Interviewer: A phenylalanine sits in a loop of our target, the bacterial co-chaperonin GroES, with a lysine and a glutamate just before it. Facing it is a helical minibinder of 82 residues.

The target sequence is: MRELQPVNQNVLIELTEDSHEEKTAGGIIIPDSAKAKKNIGKVAAISNVENPEIAVGDMVLYKEFSGNEVEFEGKKYLLLPYADILSKVVETDEI

The starting binder is: SRRMSEREIQRLMRRLMNMARRAIRRGGSRNSIRRIMRRASDQSEGMENFAEILEQKRRVFRQALRELEREQERRRRAGGNQ

Predicted starting complex, target first:
């Protein structure tokens, strides 16, 4: 199996089809928030970054328009600098 | 704190769209347009109205992508007409 491995402080983000199927009957649609997910994606691979704060599988928010879209073996990715990752989604306990 | 005026925003959006159109005519790609939009991010970062500026950049990006698709289709039709 072959895979893209980023280098030079880059991170590979998996671009998935937007989940724009909004259901109005019985399903609560969060307007505009679903569209805001355009700069959120799942980390597919990370270059050798010292003490990274993200890991493969994390959902991350990144700077708008950062990086380059690439296609590898029929799958679309975004390759962008680690420095352009702004946040990751974590599960927390609500009080 | 600083705000970008409406006139400054419109001037920026026109500049971005013109740069995108030039890139499209030179055979550019989605990544070419993406780089144009990203380069302008530093100009707006930290502004009080950043969210408005970003929303307008998204509109320019969408329009540029529509024009890119039309140009690519035009070239396919012209190249296939032998």
């Amino acid at each position: 199996m072959r895979e893209l491995q980023p280098v030079n402080q880059n991170v590979l983000i998996e671009l998935t089809e937007d989940s724009h199927e909004e259901k109005t009957a019985g399903g609560i649609i969060i307007p505009d928030s679903a569209k805001a997910k355009k700069n959120i994606g799942k980390v597919a691979a990370i270059s050798n970054v010292e003490n990274p704060e993200i890991a493969v599988g994390d959902m991350v928010l990144y700077k708008e328009f950062s990086g380059n879209e690439v296609e590898f073996e029929g799958k679309k990715y975004l390759l962008l600098p680690y420095a352009d990752i702004l946040s990751k989604v974590v599960e927390t306990d609500e009080i | 704190s600083r705000r970008m005026s409406e006139r400054e925003i419109q001037r920026l959006m026109r500049r971005l769209m013109n740069m995108a159109r030039r890139a499209i005519r030179r055979g550019g790609s989605r990544n070419s347009i993406r780089r144009i939009m990203r380069r302008a991010s530093d100009q707006s970062e930290g502004m009080e109205n950043f969210a408005e500026i970003l929303e307008q950049k998204r509109r320019v990006f969408r329009q540029a992508l529509r024009e890119l698709e039309r140009e690519q289709e035009r070239r396919r039709r012209a190249g296939g007409n032998q």

How do they meet?

Designer: The structures and outcomes we discuss are all computed, and none is measured. That phenylalanine is the target's F65, surrounded by the binder's R34, M37 and R38 from helix 2 and K57 and F61 from helix 3. Helix 2 also reaches the target's N68, E69 and D84, while helix 3 meets its E64. Each trial is compared with the parent, the best design so far.

Interviewer: Trial 1 is N31->K, in the binder's helix 2. What happens?

Designer: It is predicted to be severely damaging. N31 rests against the target's N68 and E69 and hydrogen bonds to the E69 backbone. With lysine, no reliable binding arrangement emerges. A positive charge near a glutamate looks attractive, but a short amide probably fits this backbone contact better. The parent stays.

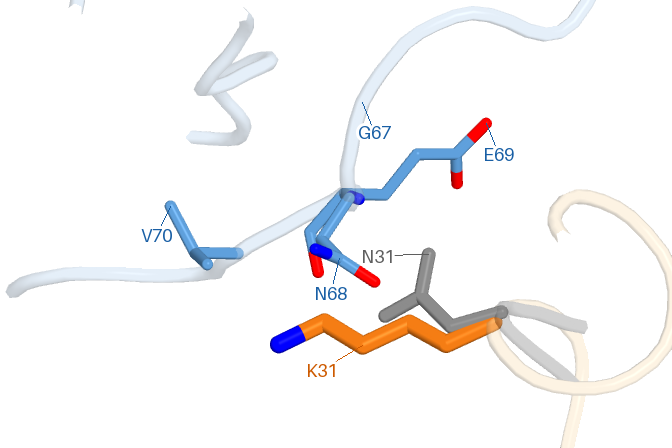
N31->K laid onto the parent's pose near target N68 and E69, with the old side chain gray, the new one orange and target residues blue. In every panel, a dashed line is a polar contact in that particular model; the text follows the consensus of the predictions, so the two can differ.

Interviewer: What about N31->H + R58->M?

Designer: The pair makes a far poorer predicted binder and is dropped. Histidine replaces the amide that bonds to the target's E69 backbone, and methionine cannot keep the salt bridge from helix 3 to the target's E64. The complex becomes uncertain, and either mutation could be responsible.

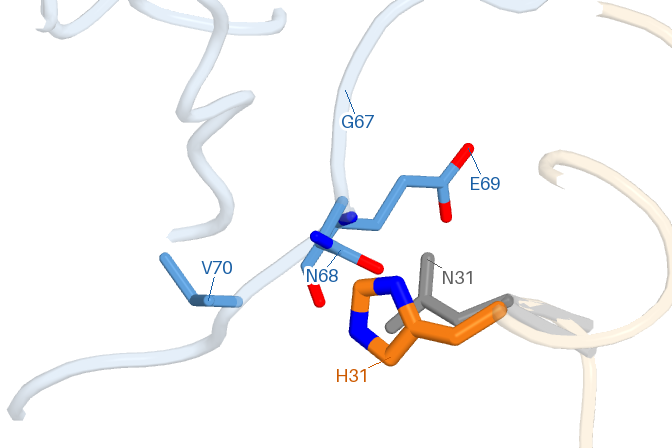
N31->H placed on the parent's pose beside target G67, N68, E69 and V70.

Interviewer: Trial 3 is F61->H, in helix 3.

Designer: That is computed to be favorable, and it becomes the parent. Histidine lies against the target's F65, as phenylalanine does, and the binder's R34 gains a hydrogen bond to the backbone of target G67. The smaller, more polar ring may let helix 2 settle more closely while preserving ring contact.

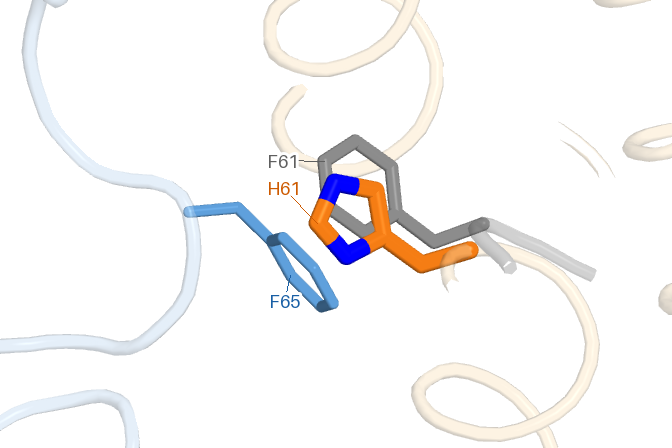
F61->H beside target F65.

Interviewer: How does S41->R + R58->V fare?

Designer: It is computed to be strongly unfavorable, so neither is kept. The binder's S41, in helix 2, only grazes the target's E64 and F65, and arginine might crowd them. Valine at 58 gives up the charge that pairs with E64. Without a dependable model of the complex, the effects cannot be separated.

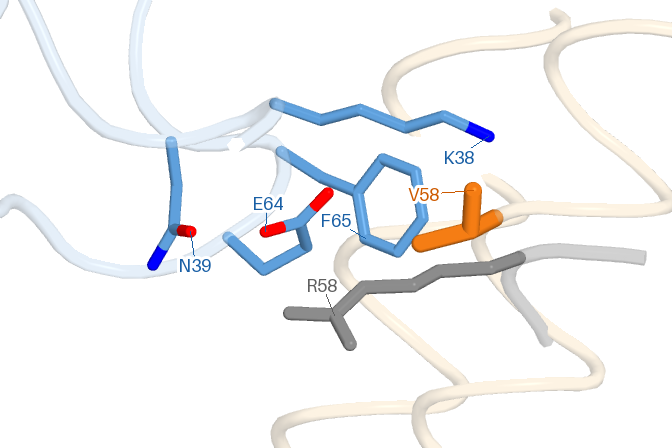
R58->V overlaid on the parent's pose near target K38, N39, E64 and F65.

Interviewer: And R58->S alone?

Designer: This too is a far poorer predicted binder, and the parent stands. Serine is short and neutral, so it cannot reproduce arginine's salt bridge to the target's E64, and no convincing pose remains. This parent appears to rely on the reach or charge of R58.

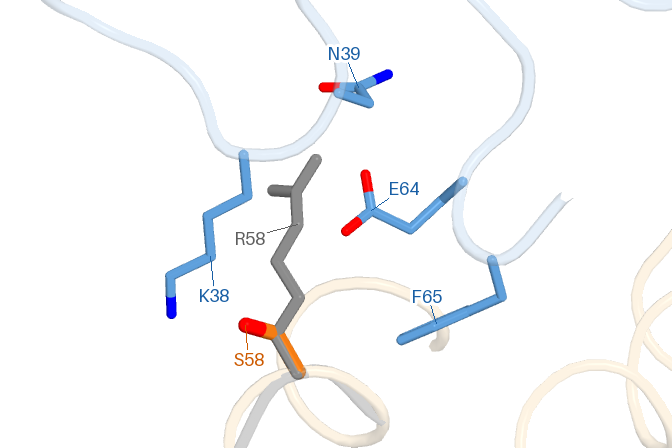
R58->S set onto the parent's pose near target K38, N39, E64 and F65.

Interviewer: Trial 6 combines S44->T + R62->A.

Designer: The combination is predicted to be advantageous, and both carry forward. Position 44, in helix 2, has no lasting target contact before or after. R62, in helix 3, sits near the target's positively charged K38, whereas alanine makes no consistent contact. Relief of repulsion is a plausible explanation, though threonine could also contribute.

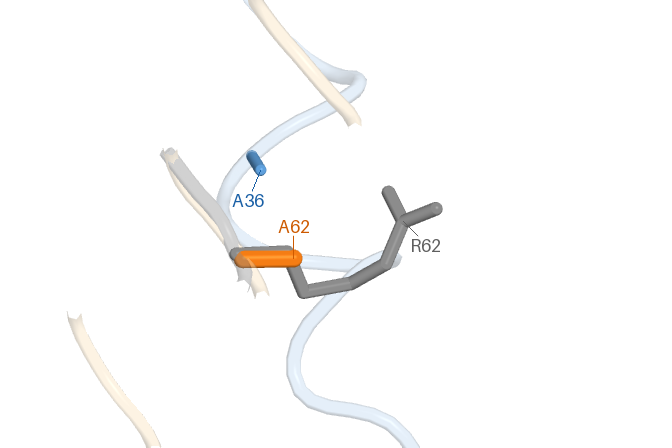
R62->A near target A36, with the old binder laid onto the new pose.

Interviewer: What does L54->M + R58->S do?

Designer: It is computed to be unfavorable and is set aside. Methionine in helix 3 leans on the target's E64 just as leucine does. Serine trades the E64 salt bridge for a hydrogen bond to the target's K38, seemingly a poor exchange. Unlike in trial 5, a pose survives, but both the parent and position 54 differ, so the reason is unclear.

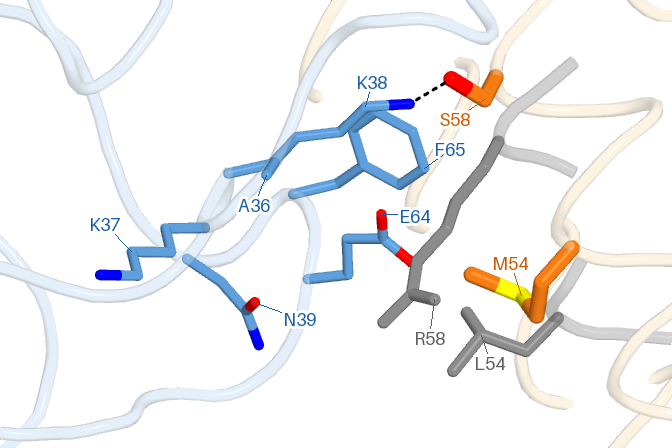
L54->M + R58->S near target K37, K38, E64 and F65.

Interviewer: Trial 8 is R34->S + K57->R.

Designer: The pair is predicted to be highly damaging and is discarded. By now the binder's R34 lies against the target's F65 and L78, hydrogen bonds to the backbone of S66 and G67, and forms a salt bridge with E69. Serine cannot span all that, and the binder finds no clear placement. I suspect that loss, although arginine also replaces a lysine touching F65.

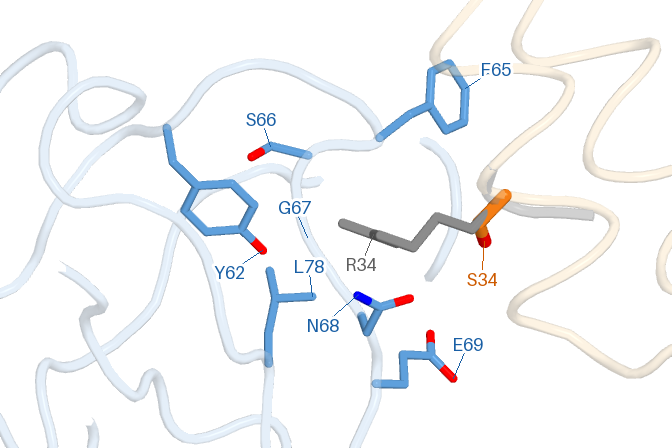
R34->S laid onto the parent's pose among target F65, S66, G67, E69 and L78.

Interviewer: What about R34->I + R38->Q, both in helix 2?

Designer: The result is a much poorer predicted binder, so the parent remains. Isoleucine's side chain offers neither the hydrogen bonds nor the charge of R34. Glutamine gives up R38's salt bridge with the target's D84, though it also removes a positive charge near the target's K63. No trustworthy pose results, and the blame cannot be divided.

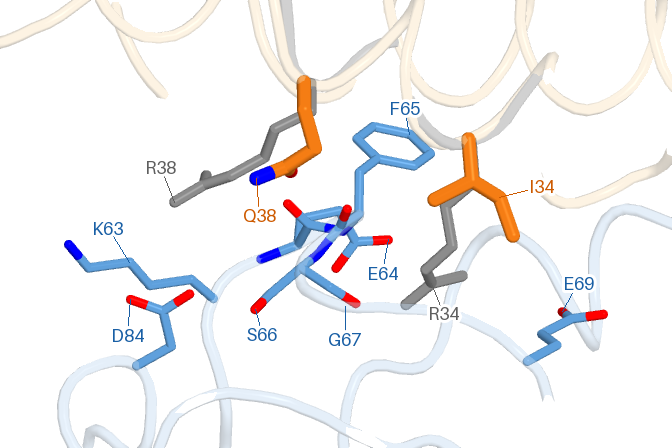
R34->I + R38->Q overlaid on the parent's pose near target K63, F65, E69 and D84.

Interviewer: And R34->K?

Designer: It is computed to be unfavorable, and arginine stays. Lysine keeps the contact with the target's F65, the S66 backbone bond and the E69 salt bridge, but loses G67 and L78. Charge alone therefore seems insufficient. Arginine's broad, flat guanidinium group can donate hydrogen bonds in more directions.

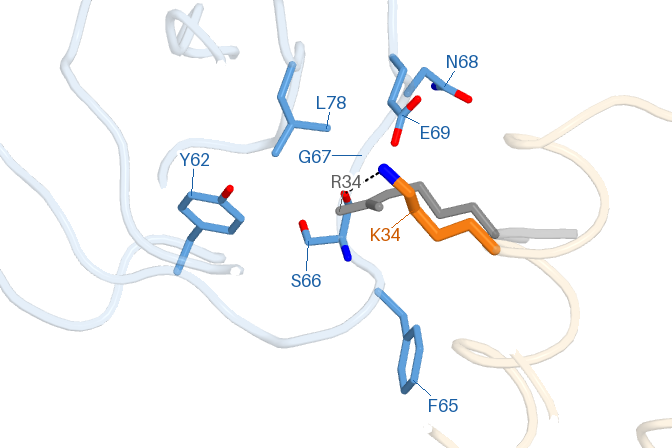
R34->K among target F65, S66, G67, E69 and L78.

Interviewer: Trial 11 is H61->K.

Designer: The mutation is predicted to be very damaging and is not retained. The histidine ring against the target's F65 becomes a flexible, charged chain, and the modelled complex is no longer credible. Lysine probably covers F65 less well, and its charge may be unwelcome there.

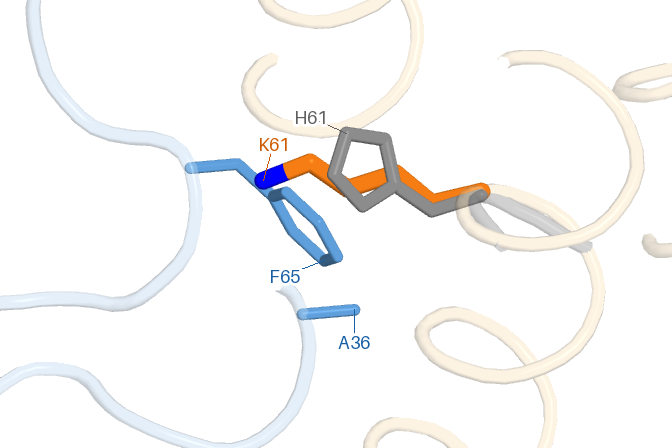
H61->K placed on the parent's pose near target A36 and F65.

Interviewer: How about R38->M + H61->Y?

Designer: That gives a poorer predicted binder, and we keep the parent. Methionine nestles against the target's K63, F65 and S66, removing the repulsion with K63 but also the salt bridge to D84. Tyrosine still touches F65. Meanwhile, the binder's R34 gains packing against E69 but loses its G67 bond and L78 contact. The lost charge pair or the larger ring could account for the decline.

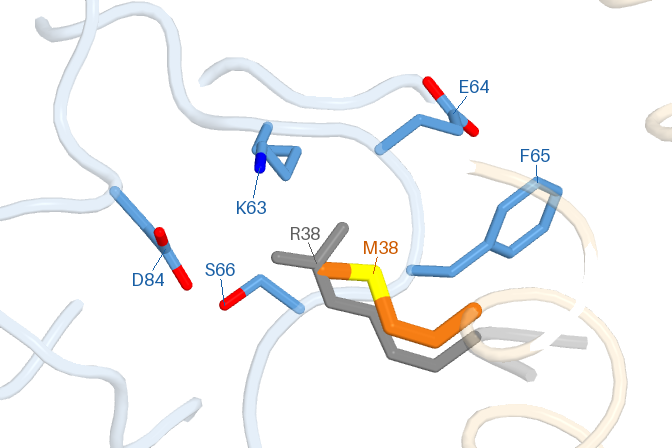
R38->M near target K63, F65, S66 and D84.

Interviewer: Trial 13 is R34->P + M37->W.

Designer: It is computed to be severely unfavorable and goes no further. Proline removes R34's bonding network and tends to disrupt a helix. Tryptophan adds bulk where the binder's M37 already meets the target's F65. Either could explain why no well-defined pose is found.

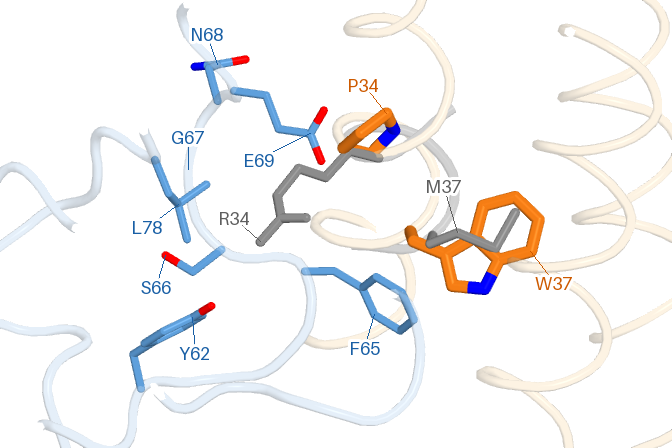
R34->P + M37->W set onto the parent's pose near target Y62, F65, E69 and L78.

Interviewer: What happens with A62->F?

Designer: It is predicted to be tolerated, with essentially no change, so alanine stays. The phenylalanine just brushes the target's K38, the binder shifts, and its R58 loses the salt bridge to E64. That bridge is apparently not indispensable in every pose. The contacts do not show what compensates.

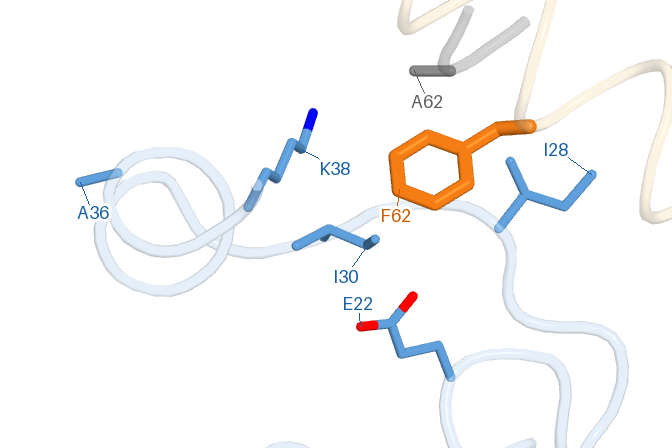
A62->F near target E22, I28, I30, A36 and K38.

Interviewer: Trial 15 is K57->M, in helix 3.

Designer: This makes a better predicted binder, which becomes the parent. Both side chains lie against the target's F65, but methionine does so without a charge, which probably suits the aromatic ring. The binder's R58 also gains packing against E64, although it comes near the target's positively charged K37.

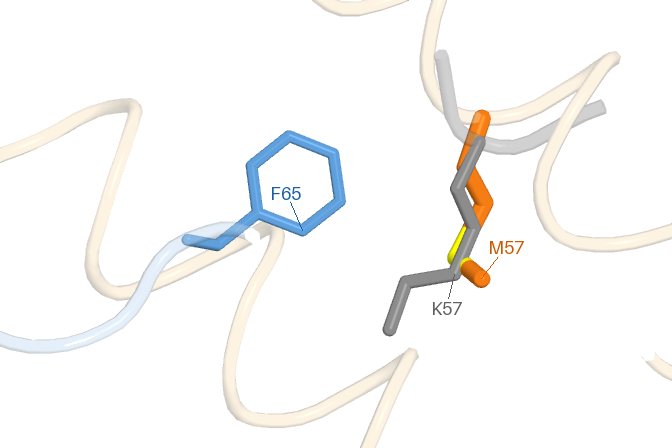
K57->M beside target F65.

Interviewer: And H61->G?

Designer: Glycine is predicted to be damaging, so histidine stays. Position 61 loses its contact with the target's F65, and glycine may also loosen the helix. The binder's R34 now rests against G67 and E69 but loses the G67 hydrogen bond and the L78 contact, while R58 moves away from target K37. A pose persists, unlike with lysine, suggesting that an unsuitable side chain here can cost more than none.

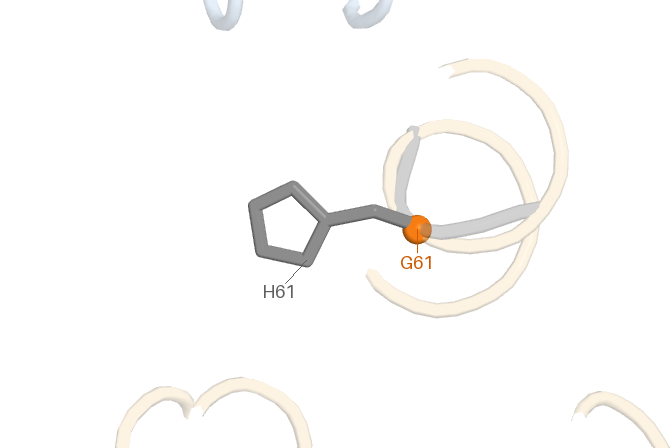
H61->G with the old binder laid onto the new pose and no target residue close enough to be drawn.

Interviewer: Which design comes out best overall?

Designer: The one from trial 15, carrying S44->T + K57->M + F61->H + R62->A. It is a far better predicted binder than the start, with a confidently modelled interface.

Its sequence is: SRRMSEREIQRLMRRLMNMARRAIRRGGSRNSIRRIMRRASDQTEGMENFAEILEQMRRVHAQALRELEREQERRRRAGGNQ

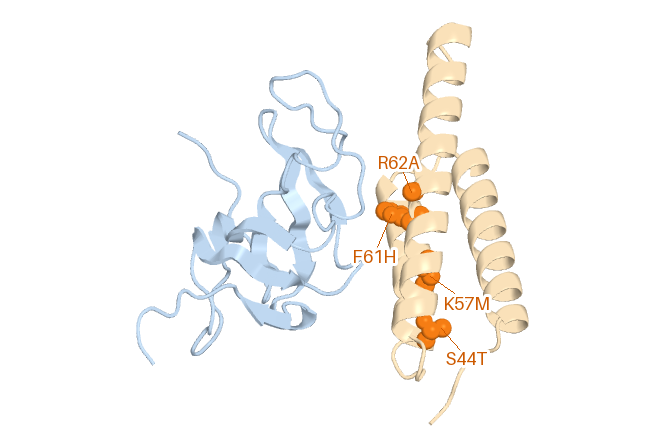
The whole final complex, with the target pale blue, the binder pale orange and side chains that differ from the start as orange spheres.

Interviewer: So what does this target want from a binder?

Designer: The predictions favor surrounding the target's F65 with the binder's R34, M37, R38, M57 and H61. At 57 they prefer uncharged methionine to lysine, and at 61 a compact, polar ring. They favor arginine at 34, where it combines packing, backbone hydrogen bonds and a salt bridge to the target's E69, and asparagine at 31 for the E69 backbone.

Around that core, the best model pairs charges: binder R30 with target E69, R38 with D84, R58 with E64, and D42 and E45 with K63. Position 62 appears to do well uncharged near the target's K38, though that evidence starts from a paired mutation. The predictions argue against lysine at 31, 34 or 61, glycine at 61, and shortening R34 or R58.